Mutating a minibinder against a bacterial NAD(P)H azoreductase

The target was a bacterial NAD(P)H azoreductase: MILVSGATGGIGSELCRLLDEAGAPFRALCRKQQQLESFRHKGMDAVLGDFDHPDTLHSAMQGCETMFLITPPTPEQVRQETAAIDAAKRAGIGRIVKISASDSNVRSPVPWAQSHALIDHHLRGAGIGWTILKPTAFMQNFLWFKEPISRGYLPLVAGKGSVSWVDTRDVARVAATVLTQDGHERATYFLTGPDTFDMKTAALRLSEVINCNVRYVDLPTPVFRAFLHVTGSSRWIANGLVVQFADVVAGHHDIDPTFEIERITGTAPHDFTDFIRHHRDTFAKPSS

The starting binder was: MSPGERVRLGRERLIAFLRAMVDGNRAAARRGIRAFKRVRRETDDPGLRDDAQAAIEILEDKLR

Predicted complex (target, then binder):
């Protein structure tokens, strides 16, 4: 039995779909009764539990041999994930597959990059089996800008920086593979898409697929930060993204593709054109 | 205001800013200035107040 945290998120929901297709037994960890009922209506096993209240995790973890660990980036992430790791060890879970980040670094000014480094260190010393997945920036982040993209604008603060973007569907495929196959103990995998590209190139690929002239707009930093905040991002997220995109501008995310996704799963990762086609209805708006 | 309404309004404000800055749309610039003045007035966050002020100045400069 595999315990899947983050089961309603982008990676976690795709992972649940893949495990179901493979006939691999799993249990979705949910925070809310409505989410639990949604999984059960699909015929999927689900349980309530909350990483902010680790005492709720004991019954959720019963009978599970492995765990998939992902949480959203928040100021509490180190506490939440380290508590989950400790609870998993106490419950007799033999191995954790954890989503980390390719830019994880204990000295990083990017808060979630620092958090992942601290959590990864805790996991490696916790006396439990582990596999750590370190994806690059998600192609799905472009969906945040679906409205301006449909109107011909790709607004970001990436300057001329390139990024080795990755599709979260491929991260989920790696997770499904390492959760269901032996041979991944104490492994750390850096997961990239097949290409590294800048935002001018991203805009060209968007234009080609959605038949709309999409232009990259390199926003002033205060404007970008204000829009993140007024569209619902916390100040903590908005400031962290600004710092992270400064690393993009500095070339720190311009890394060669690793090809680990194909090596591990036997299937090549989606390229950015594939990603846009998959989400074409979201990026394009009907004429009215 | 509900979270969904806040997100929708924030996205419309971004589009107005982009039309002002990229396409030179003066009516969009005036709408953007009004919207960011409202953000500056209503927020308790000094950092967001400063960001809204910077956005206003950029749009005002575009109208010169």
């Amino acid at each position: 039995m595999i315990l899947v945290s983050g089961a309603t998120g982008g990676i976690g929901s795709e992972l649940c779909r893949l495990l179901d297709e493979a006939g691999a037994p799993f249990r979705a960890l949910c925070r809310k009764q409505q989410q639990l009922e949604s999984f059960r209506h699909k015929g999927m096993d689900a349980v309530l539990g909350d990483f902010d209240h680790p005492d709720t995790l004991h019954s959720a973890m019963q009978g599970c041999e492995t765990m998939f660990l992902i949480t959203p980036p928040t100021p509490e992430q180190v506490r939440q994930e380290t508590a989950a790791i400790d609870a998993a060890k106490r419950a007799g879970i033999g191995r954790i597959v954890k989503i980390s980040a390719s830019d994880s670094n204990v000295r990083s000014p990017v808060p979630w990059a620092q958090s992942h480094a601290l959590i990864d260190h805790h996991l490696r010393g916790a006396g439990i089996g582990w596999t750590i997945l370190k994806p690059t920036a998600f192609m799905q982040n472009f969906l945040w800008f679906k409205e301006p993209i449909s109107r011909g604008y790709l607004p970001l603060v990436a300057g001329k920086g390139s990024v080795s973007w990755v599709d979260t569907r491929d991260v989920a495929r790696v997770a499904a593979t390492v959760l269901t196959q032996d041979g991944h103990e104490r492994a750390t995998y850096f997961l990239t898409g097949p290409d590294t590209f800048d935002m001018k190139t991203a805009a060209l690929r968007l234009s080609e697929v959605i038949n709309c002239n999409v232009r990259y707009v390199d926003l002033p930093t205060p404007v970008f930060r204000a829009f993140l905040h007024v569209t619902g991002s916390s100040r903590w997220i908005a400031n962290g993204l600004v710092v992270q995109f400064a690393d993009v501008v500095a070339g720190h995310h311009d890394i060669d593709p690793t090809f680990e996704i194909e090596r591990i799963t036997g299937t090549a990762p989606h390229d950015f054109t594939d990603f846009i086609r998959h989400h074409r209805d979201t990026f394009a708006k009907p004429s009215s | 205001m509900s979270p969904g309404e806040r997100v929708r309004l924030g996205r419309e404000r971004l589009i107005a800013f982009l039309r002002a800055m990229v396409d030179g749309n003066r009516a969009a610039a005036r709408r953007g200035i009004r919207a960011f003045k409202r953000v500056r007035r209503e927020t308790d966050d000094p950092g967001l107040r400063d960001d809204a002020q910077a956005a206003i100045e950029i749009l005002e400069d575009k109208l010169r």

Every structure and binding outcome here came from prediction, not measurement.

Design 1. We began with A35→M, on the binder's second helix, where alanine had no lasting contact with the target. The predicted verdict was roughly affinity-neutral, so the starting binder remained the incumbent. Methionine found no steady partner either, probably because the position lay outside the interface.

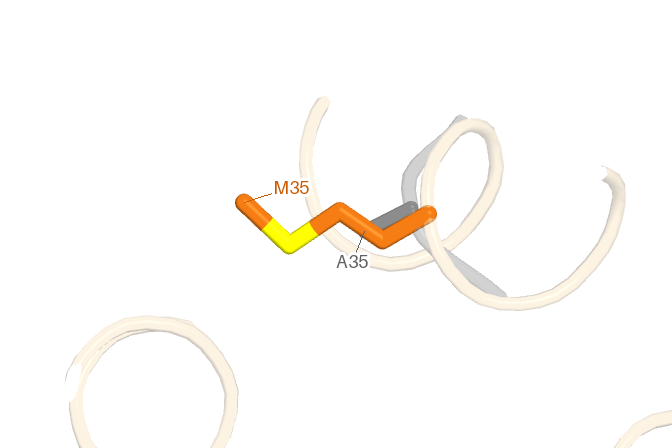
A35→M, with the old side chain gray and the new one orange; target residues, blue in other close-ups, were too distant to draw. Each close-up shows one of several predicted models, with close polar atoms joined by dashes; only those that persist from model to model count as bonds in the text.

Design 2. R11→V and D51→W came together. R11, on helix 1, lay against target E147; D51, on helix 3, touched target P222 and A226 and formed a salt bridge with R225. Through these mutations, predicted affinity fell sharply. Valine met target E147 and F227, and tryptophan met A226, F227 and V230. The lost salt bridge was a plausible cause, though the pairing left the blame unassigned.

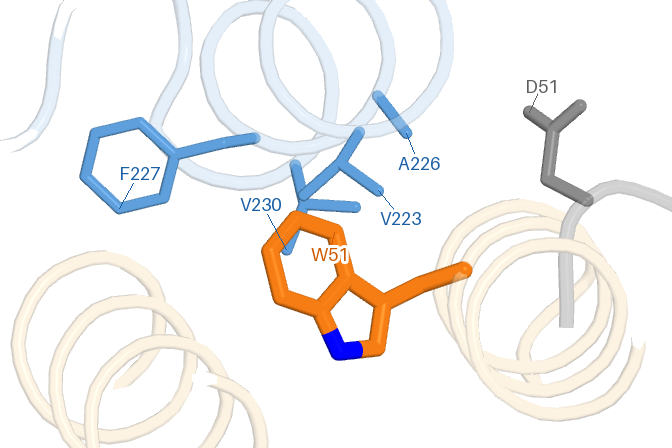
D51→W near target V223, A226, F227 and V230, with the old binder laid onto the new pose.

Design 3. R11→K, beside target E147, accompanied L18→H, where a helix 1 leucine rested on target strand residues Y153, P155 and V217. All told, this variant was predicted to bind far more weakly. It could not be placed reliably on the target. Polar histidine may have suited that hydrophobic patch poorly, but its effect was not isolated.

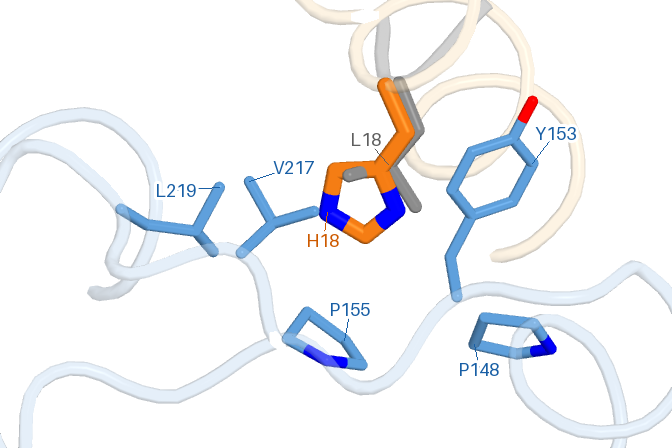
L18→H among target P148, Y153, P155, V217 and L219.

Design 4. F17→Y and R19→E both lay on helix 1, where F17 touched target L219, V223 and F227, and R19 touched Y153. The computed verdict was affinity-enhancing, and this became the incumbent. Tyrosine kept target L219 and V223, glutamate grazed R151 and Y153, and binder R6 gained target V230 and T231. An acid near target R151 may have helped, as may the added hydroxyl.

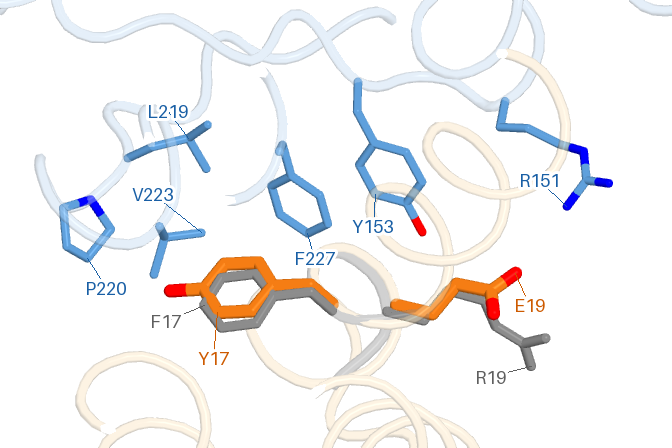
F17→Y and R19→E with target R151, Y153, L219, P220, V223 and F227.

Design 5. R6→D reversed the charge of that helix 1 arginine beside target V230 and T231. With this mutation, expected affinity dropped steeply. The binder docked differently, with the aspartate near the like-charged target D218. The short acid probably could not replace arginine's reach.

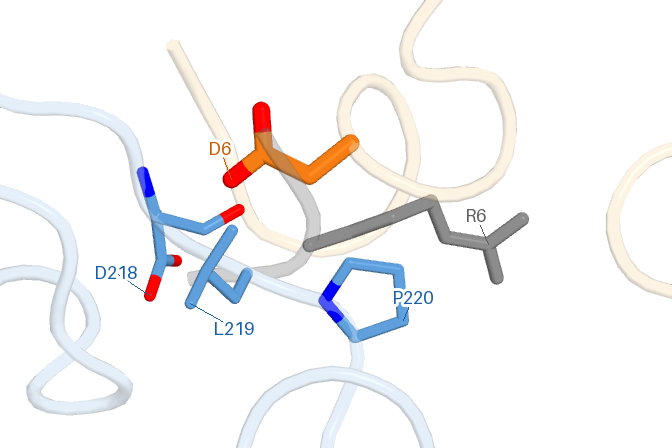
R6→D near target D218, L219 and P220, with the old binder laid onto the new pose.

Design 6. Y17→F removed the hydroxyl from the ring touching target L219 and V223. Overall, the variant bound more weakly in prediction. The binder sat differently, with phenylalanine against target P148, Y153, P155, V217 and F227. Because binder E19 remained, this isolated a benefit of tyrosine, whose hydroxyl perhaps discouraged burial in that alternative site.

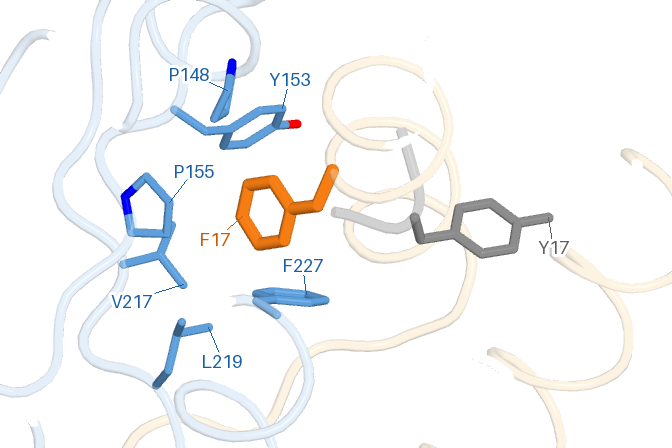
Y17→F near target P148, Y153, P155, V217 and F227, with the old binder laid onto the new pose.

Design 7. E19→Y replaced the glutamate skimming target R151 and Y153, while L48→Y replaced a helix 3 leucine seated on target A226 and H229. The predicted verdict was strongly affinity-reducing. Y19 only brushed target Y153, Y48 met H229 and R235, and binder R6 and V39 lost target V230. The larger ring at 48 may have pried the surfaces apart, though either mutation could have been responsible.

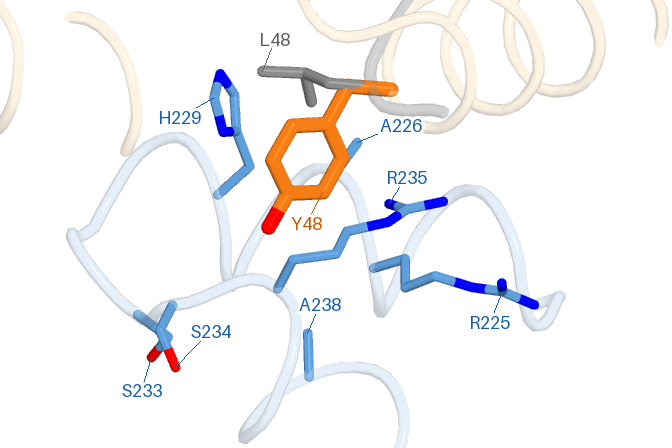
L48→Y with target R225, A226, H229 and R235.

Design 8. L48→Q changed only that leucine on target A226 and H229. Through this mutation, modelled affinity fell a long way. The binder shifted, glutamine landed on target P220 and P222, and binder R6 and V39 again lost target V230. Together with the tyrosine result, this suggested a preference for a medium-sized hydrophobic side chain.

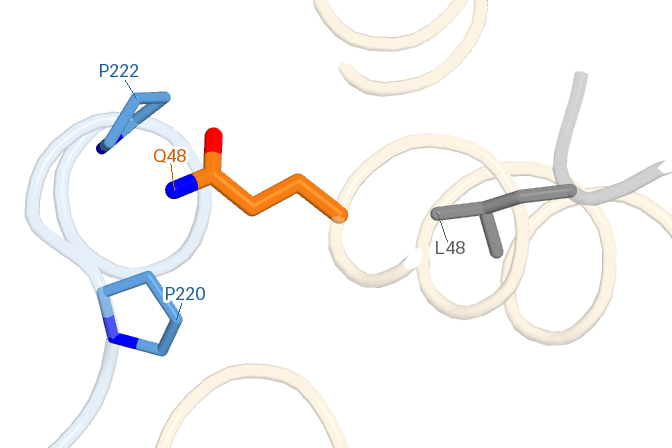
L48→Q near target P220 and P222, with the old binder laid onto the new pose.

Design 9. V7→S altered a helix 1 valine just reaching target T231, and D51→K altered the partner of target R225. All told, the variant was expected to bind much more weakly. No dependable arrangement emerged. Lysine might have repelled that target arginine, although serine's share was unknown.

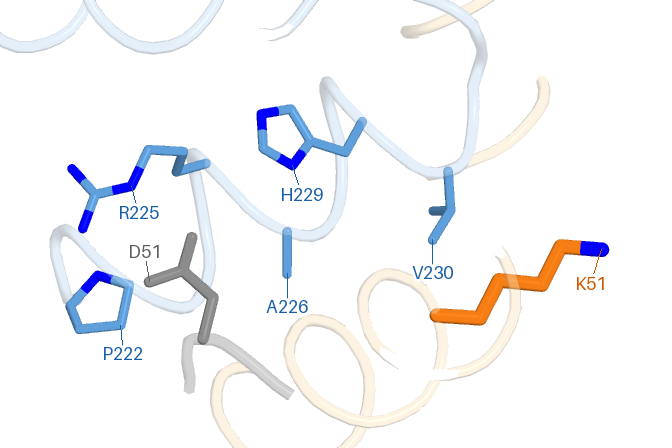
D51→K near target P222, R225 and A226, with the variant laid onto the earlier design's pose.

Design 10. Y17→W enlarged the ring lying on target L219 and V223. The computed verdict was strongly affinity-reducing. Tryptophan spread across target P148, Y153, P155, V217, L219 and F227, while binder R6 lost target V230 and T231. As with phenylalanine, broader contact here seemed to compromise how the whole binder sat.

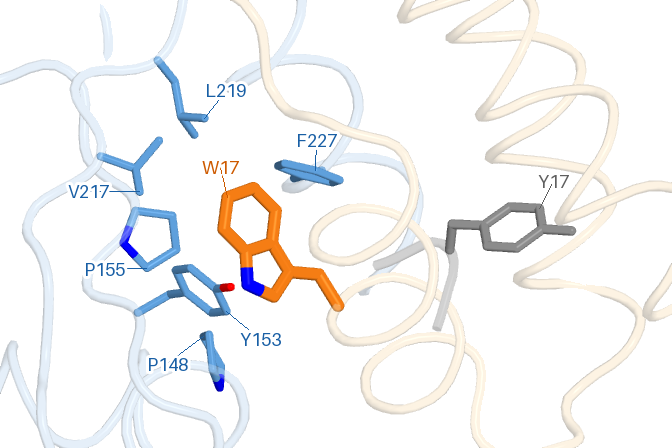
Y17→W among target P148, Y153, P155, V217, L219 and F227, with the old binder laid onto the new pose.

Design 11. D51→W now came alone, replacing the aspartate against target P222, R225 and A226. With it, predicted affinity plunged, and no trustworthy binding position was found. Tryptophan was thus damaging without R11→V, probably because it put bulk where a small acid had paired with an arginine.

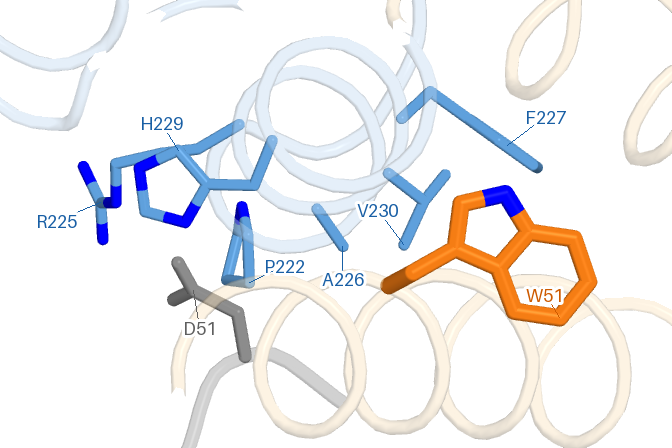
D51→W near target P222, R225, A226 and F227, with the variant laid onto the earlier design's pose.

Design 12. V39→A trimmed a helix 2 valine touching target V230. On balance, the variant was predicted to bind more weakly. Alanine made no lasting contact, and binder R6 lost target V230 and T231, although binder V7 settled onto the latter. Valine's extra methyl groups apparently helped support this end of the interface.

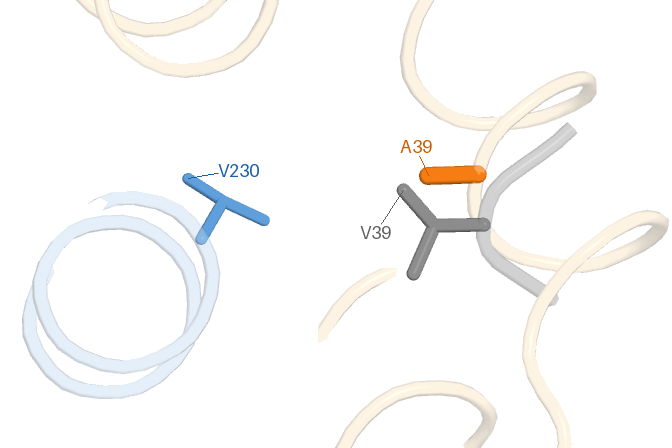
V39→A beside target V230.

Design 13. D45→R, in a binder loop, and D51→I replaced the acids paired with target R235 and R225, respectively. The modelled verdict was strongly affinity-reducing. The binder took another orientation, in which R45 had no steady partner and I51 merely grazed target V223. Losing both salt bridges was the likely cause, with neither singled out.

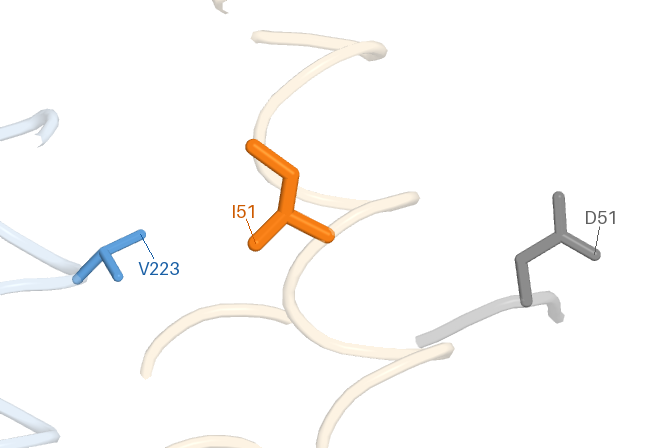
D51→I near target V223, with the old binder laid onto the new pose.

Design 14. V7→H replaced the valine lightly touching target T231. Through this mutation, expected affinity fell. Histidine lay against target T231 and G232, while binder R6 lost target V230 and T231, so the ring may have displaced a more useful neighbour.

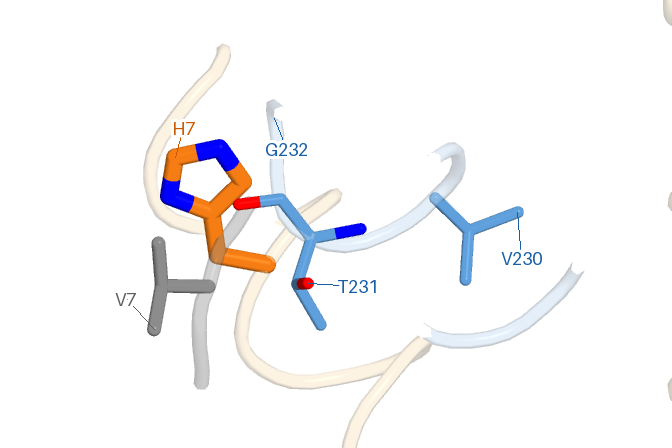
V7→H with target V230, T231 and G232.

Design 15. R11→N replaced an arginine that, in the incumbent, sat near the positively charged target K146. All told, the variant was predicted to bind far more strongly, and it became the incumbent. Asparagine rested on target E147 and F227, while binder L14, Y17 and L48 gained target L219, P220 and V230, respectively. A smaller, neutral residue probably relieved repulsion and allowed closer seating. Valine had also removed the charge, but D51→W could have masked any benefit.

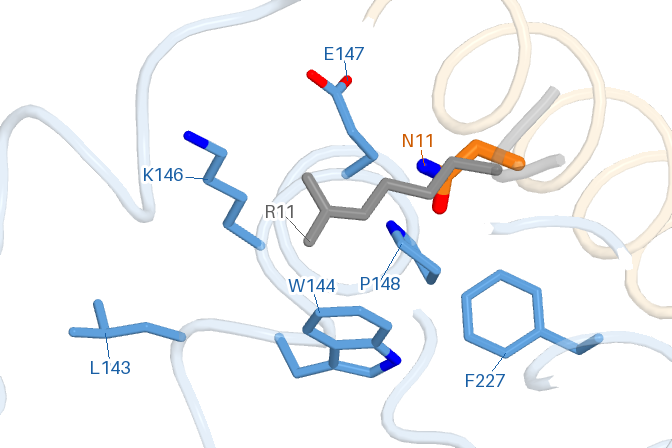
R11→N with target K146, E147, P148 and F227.

Design 16. R13→M changed a helix 1 arginine that had no consistent target partner. The predicted verdict was affinity-enhancing, and the mutation was kept. Methionine nestled against target A226, F227 and V230, and binder R6 gained a hydrogen bond to the target's V230 backbone. A flexible, nonpolar chain likely suited that hydrophobic helix face better than a charged one.

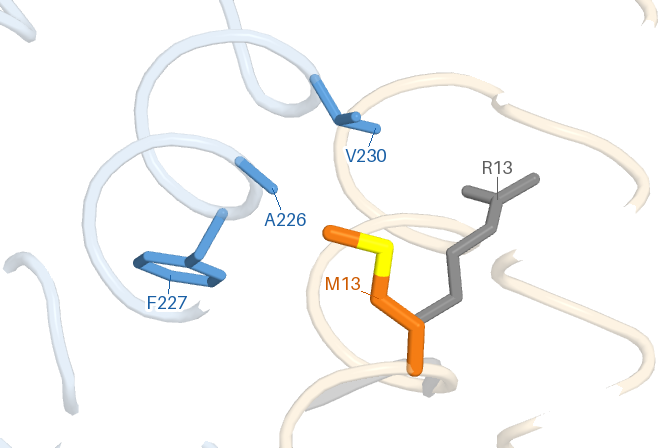
R13→M against target A226, F227 and V230.

The best design was this last one, carrying R11→N, R13→M, F17→Y and R19→E. It had a confidently modelled interface and was predicted to bind far better than the start.

Its sequence was: MSPGERVRLGNEMLIAYLEAMVDGNRAAARRGIRAFKRVRRETDDPGLRDDAQAAIEILEDKLR

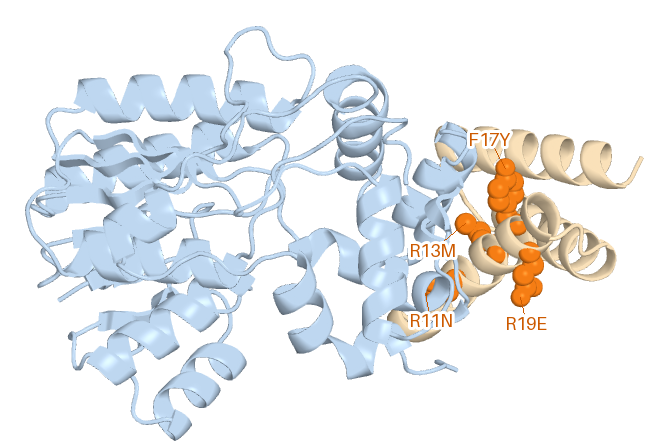
The final complex, with the target pale blue, the binder pale orange and the mutated side chains as orange spheres.

So what did this target want? The predictions favored a hydrophobic face on binder helix 1: M13 and L14 around target F227, and L18 and V22 on target Y153 and V217. Tyrosine was preferred at 17, and small, neutral asparagine at 11. Around target V230, they favored a long arginine at 6, valine at 39 and leucine at 48.

Binder acids met the target's arginines in the final model: E19 paired with R151, D23 with R215, and D51 with R225 and R235. Of these, D51 had the strongest support, since every design replacing it fared far worse.

The predictions argued against an acid at 6, histidine at 7, phenylalanine or tryptophan at 17, alanine at 39 and glutamine at 48, and probably against positive charge near target K146. Extra contacts seemed to pay only when the rest of the binder stayed well seated.